The target is mRNA interferase.

Target sequence: MSMSLLRRGQIVLVSFDPTVGSEARKTRPAVVVSNNAANSVAARSSQATITVLPVTSNTARVLPFQVLLPTDATGLDRDSKAQAEQVRTISVTRVIRPVGWVPAELMGAIDEALRVHLSL

Starting nanobody, numbered sequentially along the chain: EVQLLESGGGEVQPGGSLRLSCAASGFTYSNYNDSWYRQAPGKQREWVSHIASDGGIAYAESVKGRFTISRDNAKNTLYLQMSSLRAEDTAVYYCARVAFSLGLILDVWGQGTLVTVKP

A model of the two together, with the target as the first chain:
């Protein structure tokens, strides 16, 4: 048994809704990007949401709104990328388990990817 | 103490079936996601299936159509019905539960149960 806080920069395994109604859900890693006050509320309530960036192991091209996530720095099982263009809100109940963390030095790149994609 | 205890593992021939159970105890939380994982000798633990608090279900591609996850909330027990078993399904199977309460993520694992599919 382990206990942890739900925090910005955490990588979690997430159950995402299917694109076709009767299909089973799909699981992917995701980076938590919502602020920690919101994350704390979500961790206390089953009806609250967090905001995440989905992660994929398809790293053939890394666009300006994407961030490479090395396996050895993050706890992912292979080199991957965070996809700011796929930012989305999920119910906290979709978090299957913690996986790892984005290192502090890469969180600046995550912030910049979001700014690029969202024109902020 | 919050605990998960797996049972139902054993030896079976190819094409056979087994039903794994995972009894949860010490939980007072109403919202939790339950999962099955497996670890074959010399390999990393891999996710097999989950059932979320809202009843949503997912399977790894390697088991889709052959395994069925279910949960009996009255008995606080998680199940994995395995059918059409193959040699590559041989592994120690673990159940896991994640709950959110009091601002914390509670991440609990069982001790595992061995499933062996004979050649």
């Amino acid at each position: 048994m382990s206990m942890s806080l739900l925090r910005r920069g955490q990588i979690v395994l997430v159950s995402f809704d299917p694109t076709v109604g009767s299909e089973a859900r799909k699981t992917r890693p995701a980076v938590v990007v919502s602020n920690n006050a919101a994350n704390s509320v979500a961790a206390r309530s089953s009806q609250a949401t967090i905001t995440v960036l989905p992660v994929t192991s398809n790293t053939a091209r890394v666009l300006p709104f994407q961030v490479l996530l090395p396996t050895d720095a993050t706890g992912l099982d292979r080199d991957s990328k965070a996809q700011a263009e796929q930012v989305r809100t999920i119910s906290v109940t979709r978090v299957i388990r913690p996986v790892g963390w984005v290192p502090a030095e890469l969180m600046g790149a995550i912030d910049e990817a979001l700014r690029v994609h969202l024109s902020l | 103490e919050v605990q998960l205890l797996e049972s139902g593992g054993g030896e079976v021939q190819p094409g056979g079936s087994l039903r794994l159970s995972c009894a949860a105890s010490g939980f007072t939380y109403s919202n939790y996601n339950d999962s099955w994982y497996r670890q074959a000798p010399g390999k990393q633990r891999e996710w097999v299936s989950h059932i979320a608090s809202d009843g949503g279900i997912a399977y790894a591609e390697s088991v889709k159509g052959r395994f069925t996850i279910s949960r009996d909330n009255a008995k606080n027990t998680l199940y994995l019905q395995m059918s059409s078993l193959r040699a590559e399904d041989t592994a120690v199977y673990y159940c896991a539960r994640v709950a959110f309460s009091l601002g914390l993520i509670l991440d609990v694992w069982g001790q595992g149960t061995l499933v062996t599919v004979k050649p």

All structures and binding outcomes here are computed predictions, and none is an experimental measurement.

What does H50N do in the nanobody's CDR2?

Result: The mutant outperforms the starting design in silico and becomes the current lead. H50 hydrogen-bonds to target S15 and rests against S15 and I96, whereas the smaller asparagine keeps only the I96 contact. Binder W47 now also reaches I96, so a closer fit around this hydrophobic residue may outweigh the polar contacts lost here and elsewhere.

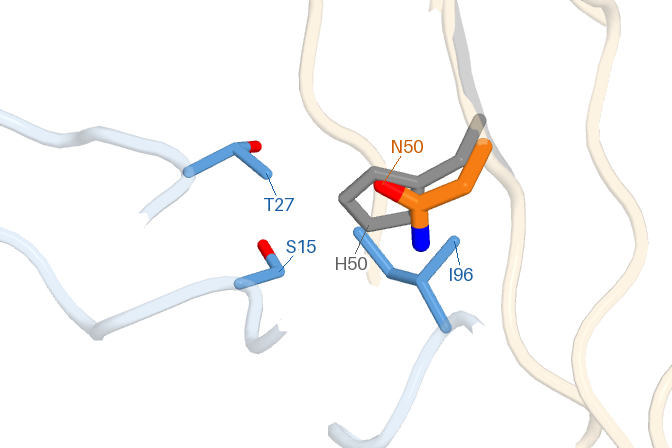
H50N beside target S15, T27 and I96, with the old side chain gray, the new one orange and target residues blue. Dashes in these pictures mark polar contacts in a single prediction; only those that persist from model to model count as bonds in the text.

How do N31Y, S35D and L106Y fare together?

Result: They are far inferior to the current lead by the score. In the lead, binder N31 hydrogen-bonds to the backbone of target S45, S35 grazes target I96, and L106 lies against target M3. The mutant cannot be placed reliably. A charge near I96 could be costly, but the mutations cannot be judged separately.

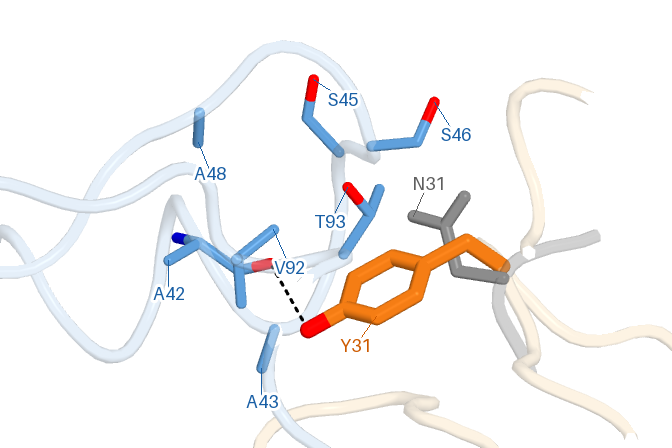
N31Y among target A43, S45, S46 and T93.

What happens with N50D, I105V and D107Y?

Result: This mutant underperforms the lead heavily in silico, and its binding mode is uncertain. Before mutation, binder N50 contacts target I96, while I105 and D107 pair backbone to backbone with target S4 and S2. D107 also forms a salt bridge with target R97. Tyrosine cannot supply that charge, which may be part of the loss.

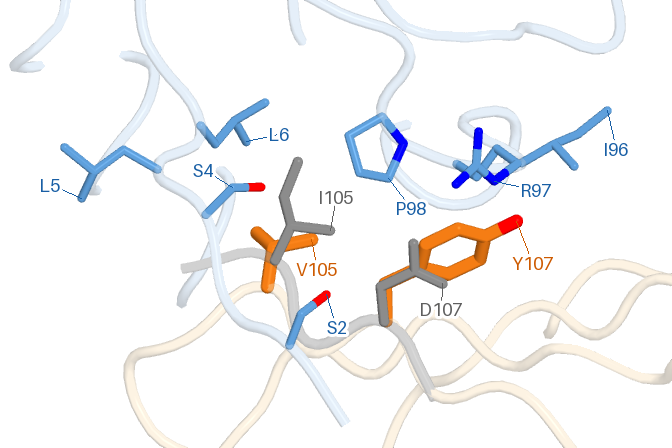
I105V and D107Y laid onto the earlier design's pose, near target S2, S4, L6, R97 and P98.

What about N33V, A52H and D54Y?

Result: By the score, the combination is greatly inferior to the lead. All of the original residues meet target T93, N33 and D54 through hydrogen bonds, and D54 also pairs with target R94. No dependable complex emerges. Removing those polar groups while enlarging A52 plausibly disrupts a snug patch.

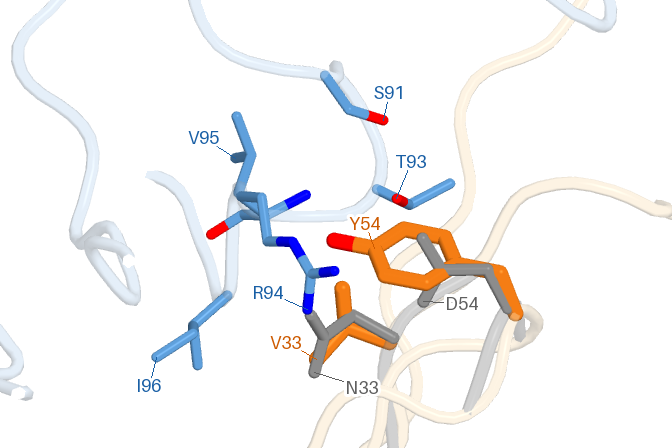
N33V and D54Y overlaid on the earlier design's pose, with target T93, R94, V95 and I96.

How does a mutant with N33L, D54E and I57W compare?

Result: It underperforms the lead by a wide margin in silico. Glutamate retains the charge that D54 offers target R94, but leucine cannot reproduce the side-chain hydrogen bond from N33 to target T93. Tryptophan adds bulk where I57 only brushes target R25. Without a trustworthy placement, the cause stays open.

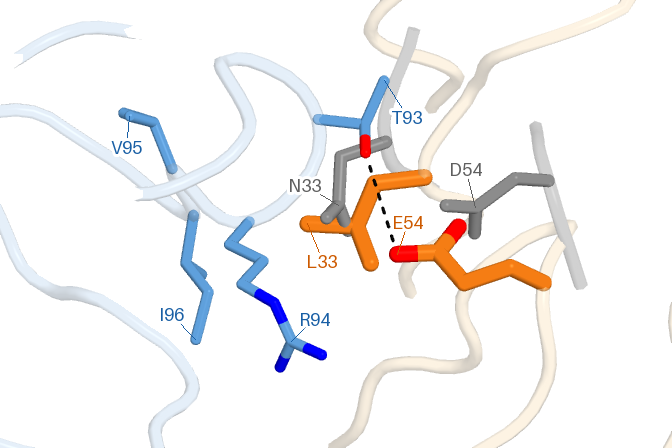
N33L and D54E next to target T93, R94, V95 and I96.

What follows from S53G, D54P and I105V?

Result: The mutant is far inferior by the score, and the lead stands. Binder S53 only skims target T93, but proline removes the carboxylate that D54 presents to target T93 and R94. Valine shortens the side chain lying against target L6 and P98. Either loss could matter, though the new contacts are unresolved.

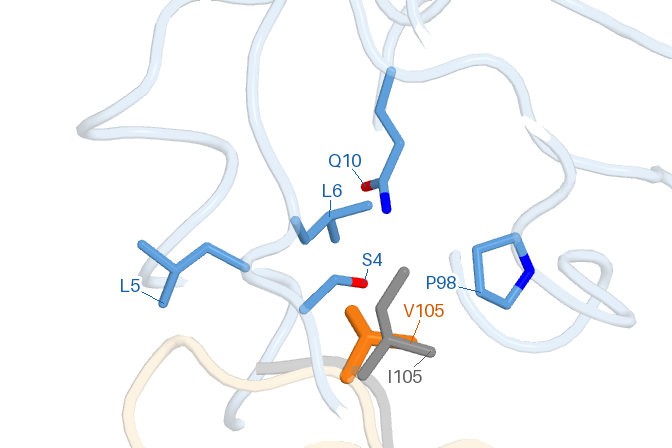
I105V with target S4, L5, L6, Q10 and P98.

What is the effect of N50S, F100R and S101R?

Result: In silico, they sharply underperform the lead. There, binder N50 touches target I96, F100 sits on target V92 and V95, and S101 lies near target A43. Adjacent arginines seem poorly suited to that nonpolar surface, but the mutant has no reliable pose, and N50S may contribute too.

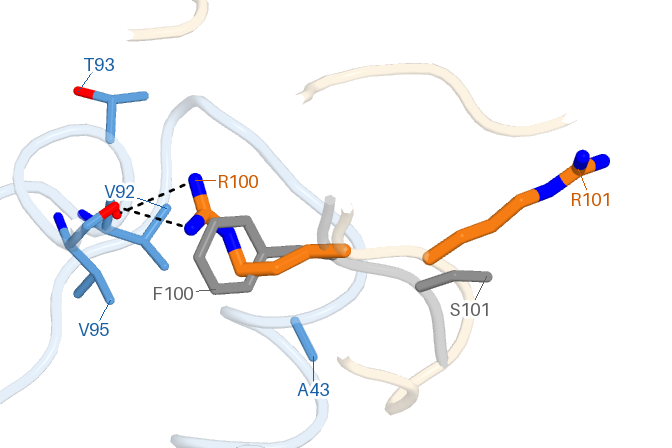
F100R and S101R near target A43, V92, T93 and V95.

Where do N50I, L104S and L106V leave the design?

Result: They leave it greatly inferior to the lead by the score, with its position on the target unsettled. Isoleucine replaces the amide beside target I96. The other mutations trim hydrophobic surface from L104, which grazes target M3 through L5, and from L106, which rests on M3. Their shares of the decline are unknown.

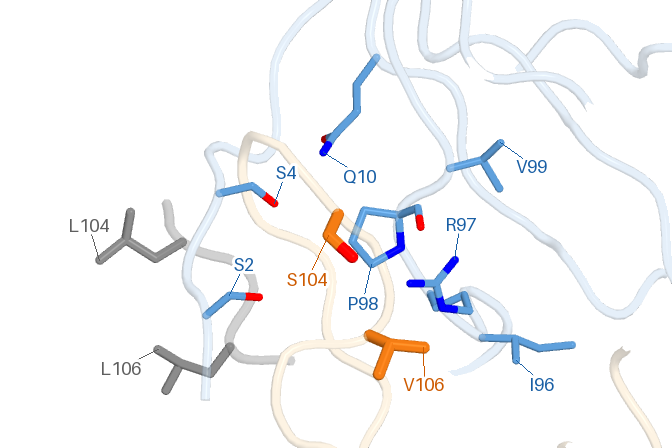
L104S and L106V laid onto the earlier design's pose, with target S2, S4, R97 and P98.

How do A58Y, F100V and I105L perform?

Result: The mutant strongly underperforms the lead in silico and yields no convincing complex. Binder A58 has only a glancing contact with target S15, whereas F100 covers target V92 and V95 and I105 meets target L6 and P98. The replacements at 100 and 105 remain hydrophobic, so size and shape may matter, although the bulky Y58 could also be responsible.

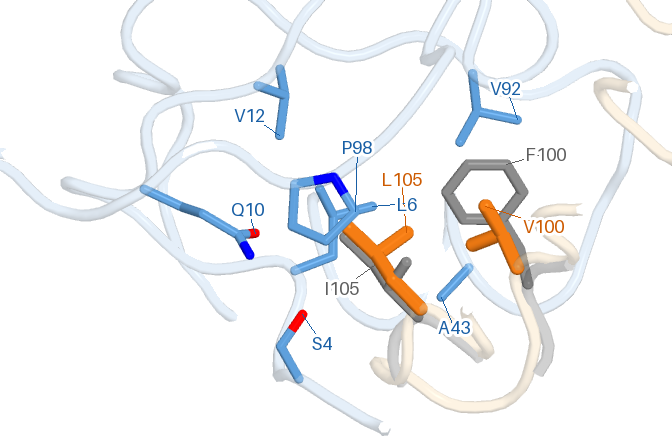
I105L and F100V among target L6, A43, V92 and P98.

What does V108W do alone?

Result: It is inferior to the lead by the score. Both valine and tryptophan contact target M1, so the larger ring finds no new partner. Elsewhere, binder N33 gains a hydrogen bond to the backbone of target V95 but loses its packing against V95 and I96. These shifts give no clear explanation.

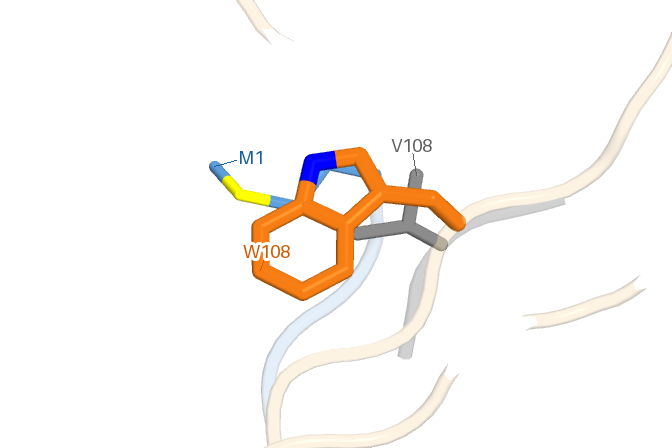
V108W beside target M1.

And N50V on its own?

Result: This single mutation underperforms the lead severely in silico. Asparagine rests against target I96, while the valine mutant cannot be positioned with confidence. A hydrophobic neighbour evidently does not guarantee that a hydrophobic residue will suit, and the site may depend on asparagine's shape or polarity.

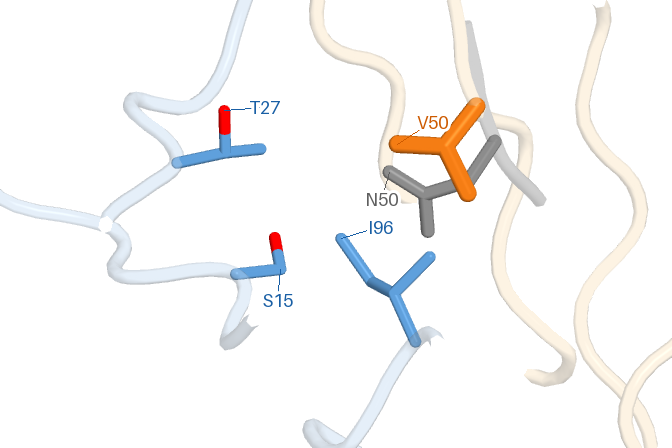
N50V with target S15, T27 and I96.

What comes of S101Y, L106I and D107E in CDR3?

Result: The mutant is far superior by the score and becomes the current lead. Y101, like serine, only brushes target A43, and residue 106 shifts from target M3 to M1. E107 keeps the backbone hydrogen bond to target S2 and the contact with P98, though the salt bridge to R97 is absent from this model.

Binder N33 moves its hydrogen bonding from the backbone of target T93 to that of V95 and I96, and framework Q44 reaches target D77. The gain may reflect a resettling of the whole interface, and no single mutation can be credited.

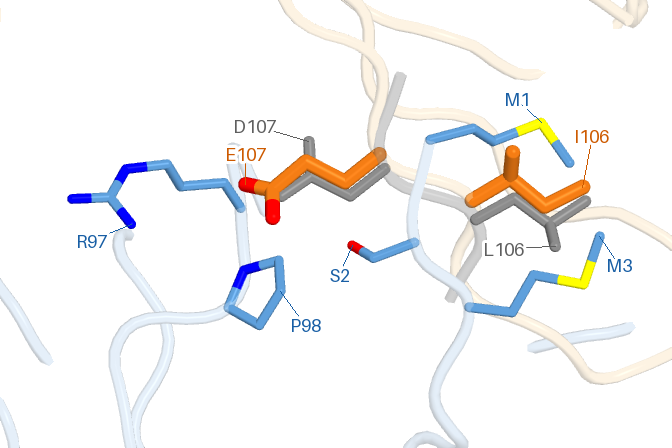
D107E and L106I with target M1, S2, M3, R97 and P98.

How does the design respond to G56S, A58S and L104I?

Result: It outperforms the lead in silico, so all three mutations carry forward. In CDR2, residue 56 loses its faint contact with target R25 and residue 58 loosens its own, while a salt bridge from binder D54 to R25 disappears. In CDR3, residue 104 switches from target L5 to M3. A β-branched isoleucine may suit an extended stretch beside the target's strand, but its effect is not isolated.

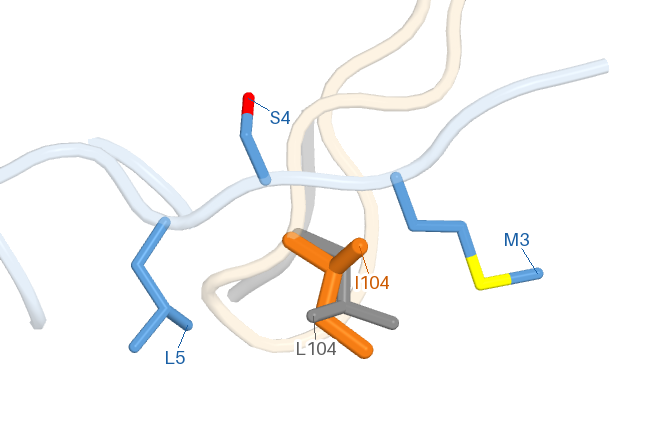
L104I alongside target M3, S4 and L5.

What do L102F, I104V and I106V do?

Result: The mutant is about level with the lead by the score and is not adopted. Residue 102 still hardly reaches target R44, and the valines at 104 and 106 preserve the contacts with target M3 and M1. These positions appear to tolerate a smaller branched hydrophobic side chain.

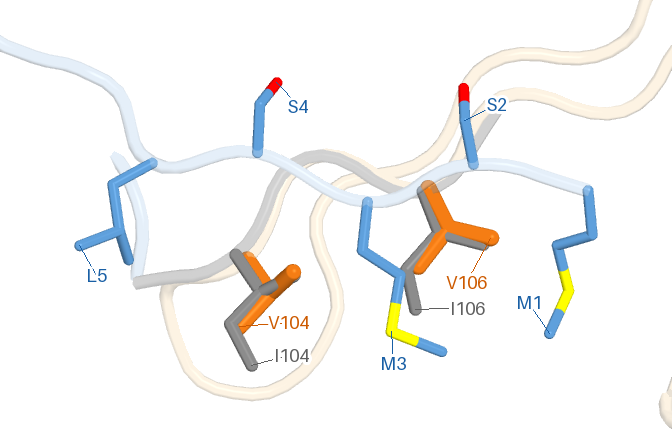
I104V and I106V along target M1 through L5.

What is the outcome of S56G, Y101G and I106T?

Result: Together they are far inferior to the lead by the score. G56 grazes target R25, G101 grazes target A42 where tyrosine brushed A43, and T106 still meets target M1. Elsewhere, binder N33 loses its hydrogen bond to target I96, and framework Q44 and W47 lose target D77 and L13. A more flexible CDR3 or a polar group beside methionine might unsettle the fit.

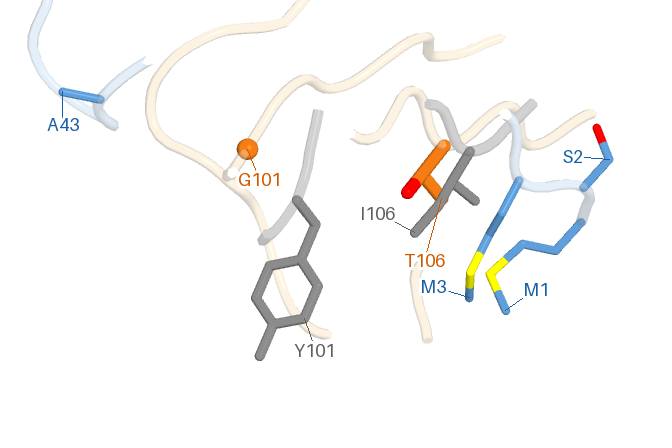
I106T and Y101G with target M1, S2, M3 and A43.

How do V98T, Y101F and V108F compare with the lead?

Result: They underperform it greatly in silico. V98 nestles against target I96 and R97, and threonine exchanges that packing for a hydrogen bond to the I96 backbone. F101 and F108 keep their predecessors' contacts, but binder F100 loses target A43 and V92. Reduced hydrophobic packing is a plausible cause, though it cannot be pinned on one mutation.

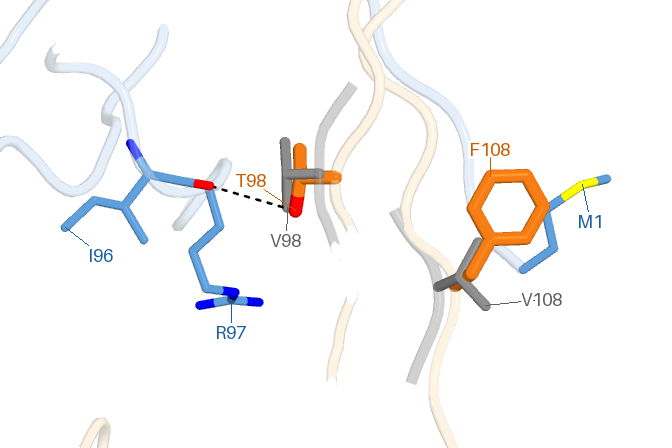
V98T and V108F near target M1, I96 and R97.

What does N50S do by itself?

Result: By the score, it is far inferior to the lead. The shorter serine scarcely reaches target I96, which asparagine contacts directly. Binder N33 also lets go of I96 and hydrogen-bonds to the backbone of target T93 instead. Polarity alone therefore seems insufficient at position 50.

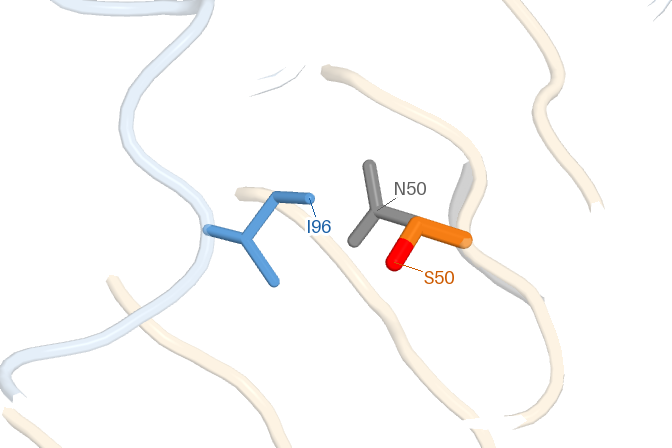
N50S beside target I96.

Which design is best overall?

The design carrying H50N, G56S, A58S, S101Y, L104I, L106I and D107E far outperforms the starting nanobody in silico, and its interface is predicted with confidence.

Final sequence: EVQLLESGGGEVQPGGSLRLSCAASGFTYSNYNDSWYRQAPGKQREWVSNIASDGSISYAESVKGRFTISRDNAKNTLYLQMSSLRAEDTAVYYCARVAFYLGIIIEVWGQGTLVTVKP

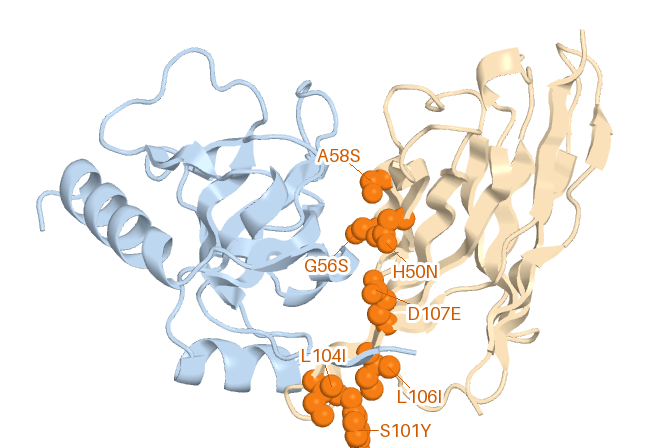
The whole final complex, with the target pale blue, the binder pale orange and side chains that differ from the start as orange spheres.

What does this target want from a binder?

The predictions favor a CDR3 that runs along the target's N-terminal strand, with binder I105 and E107 bonding backbone to backbone with target S4 and S2. Branched hydrophobic residues at 104 and 106 meet target M3 and M1, and I105 covers target L5, L6 and P98. An acidic residue suits 107: in the final model, E107 forms a salt bridge with target R97, against which framework Y37 and W109 also lie.

They also favor a close fit around target I96, supplied by binder N33, W47, N50 and V98, with N33 hydrogen-bonding to the target backbone and the aromatic F100 covering nearby target A43, V92 and V95. The evidence is clearest for asparagine at 50, which is superior by the score to histidine, valine and serine in single comparisons.

The predictions disfavor tryptophan at 108. More tentatively, since these mutations come only in combinations, they argue against hydrophobic replacements for N33, polar residues at 98 or 106, and substitutions for F100 or I105.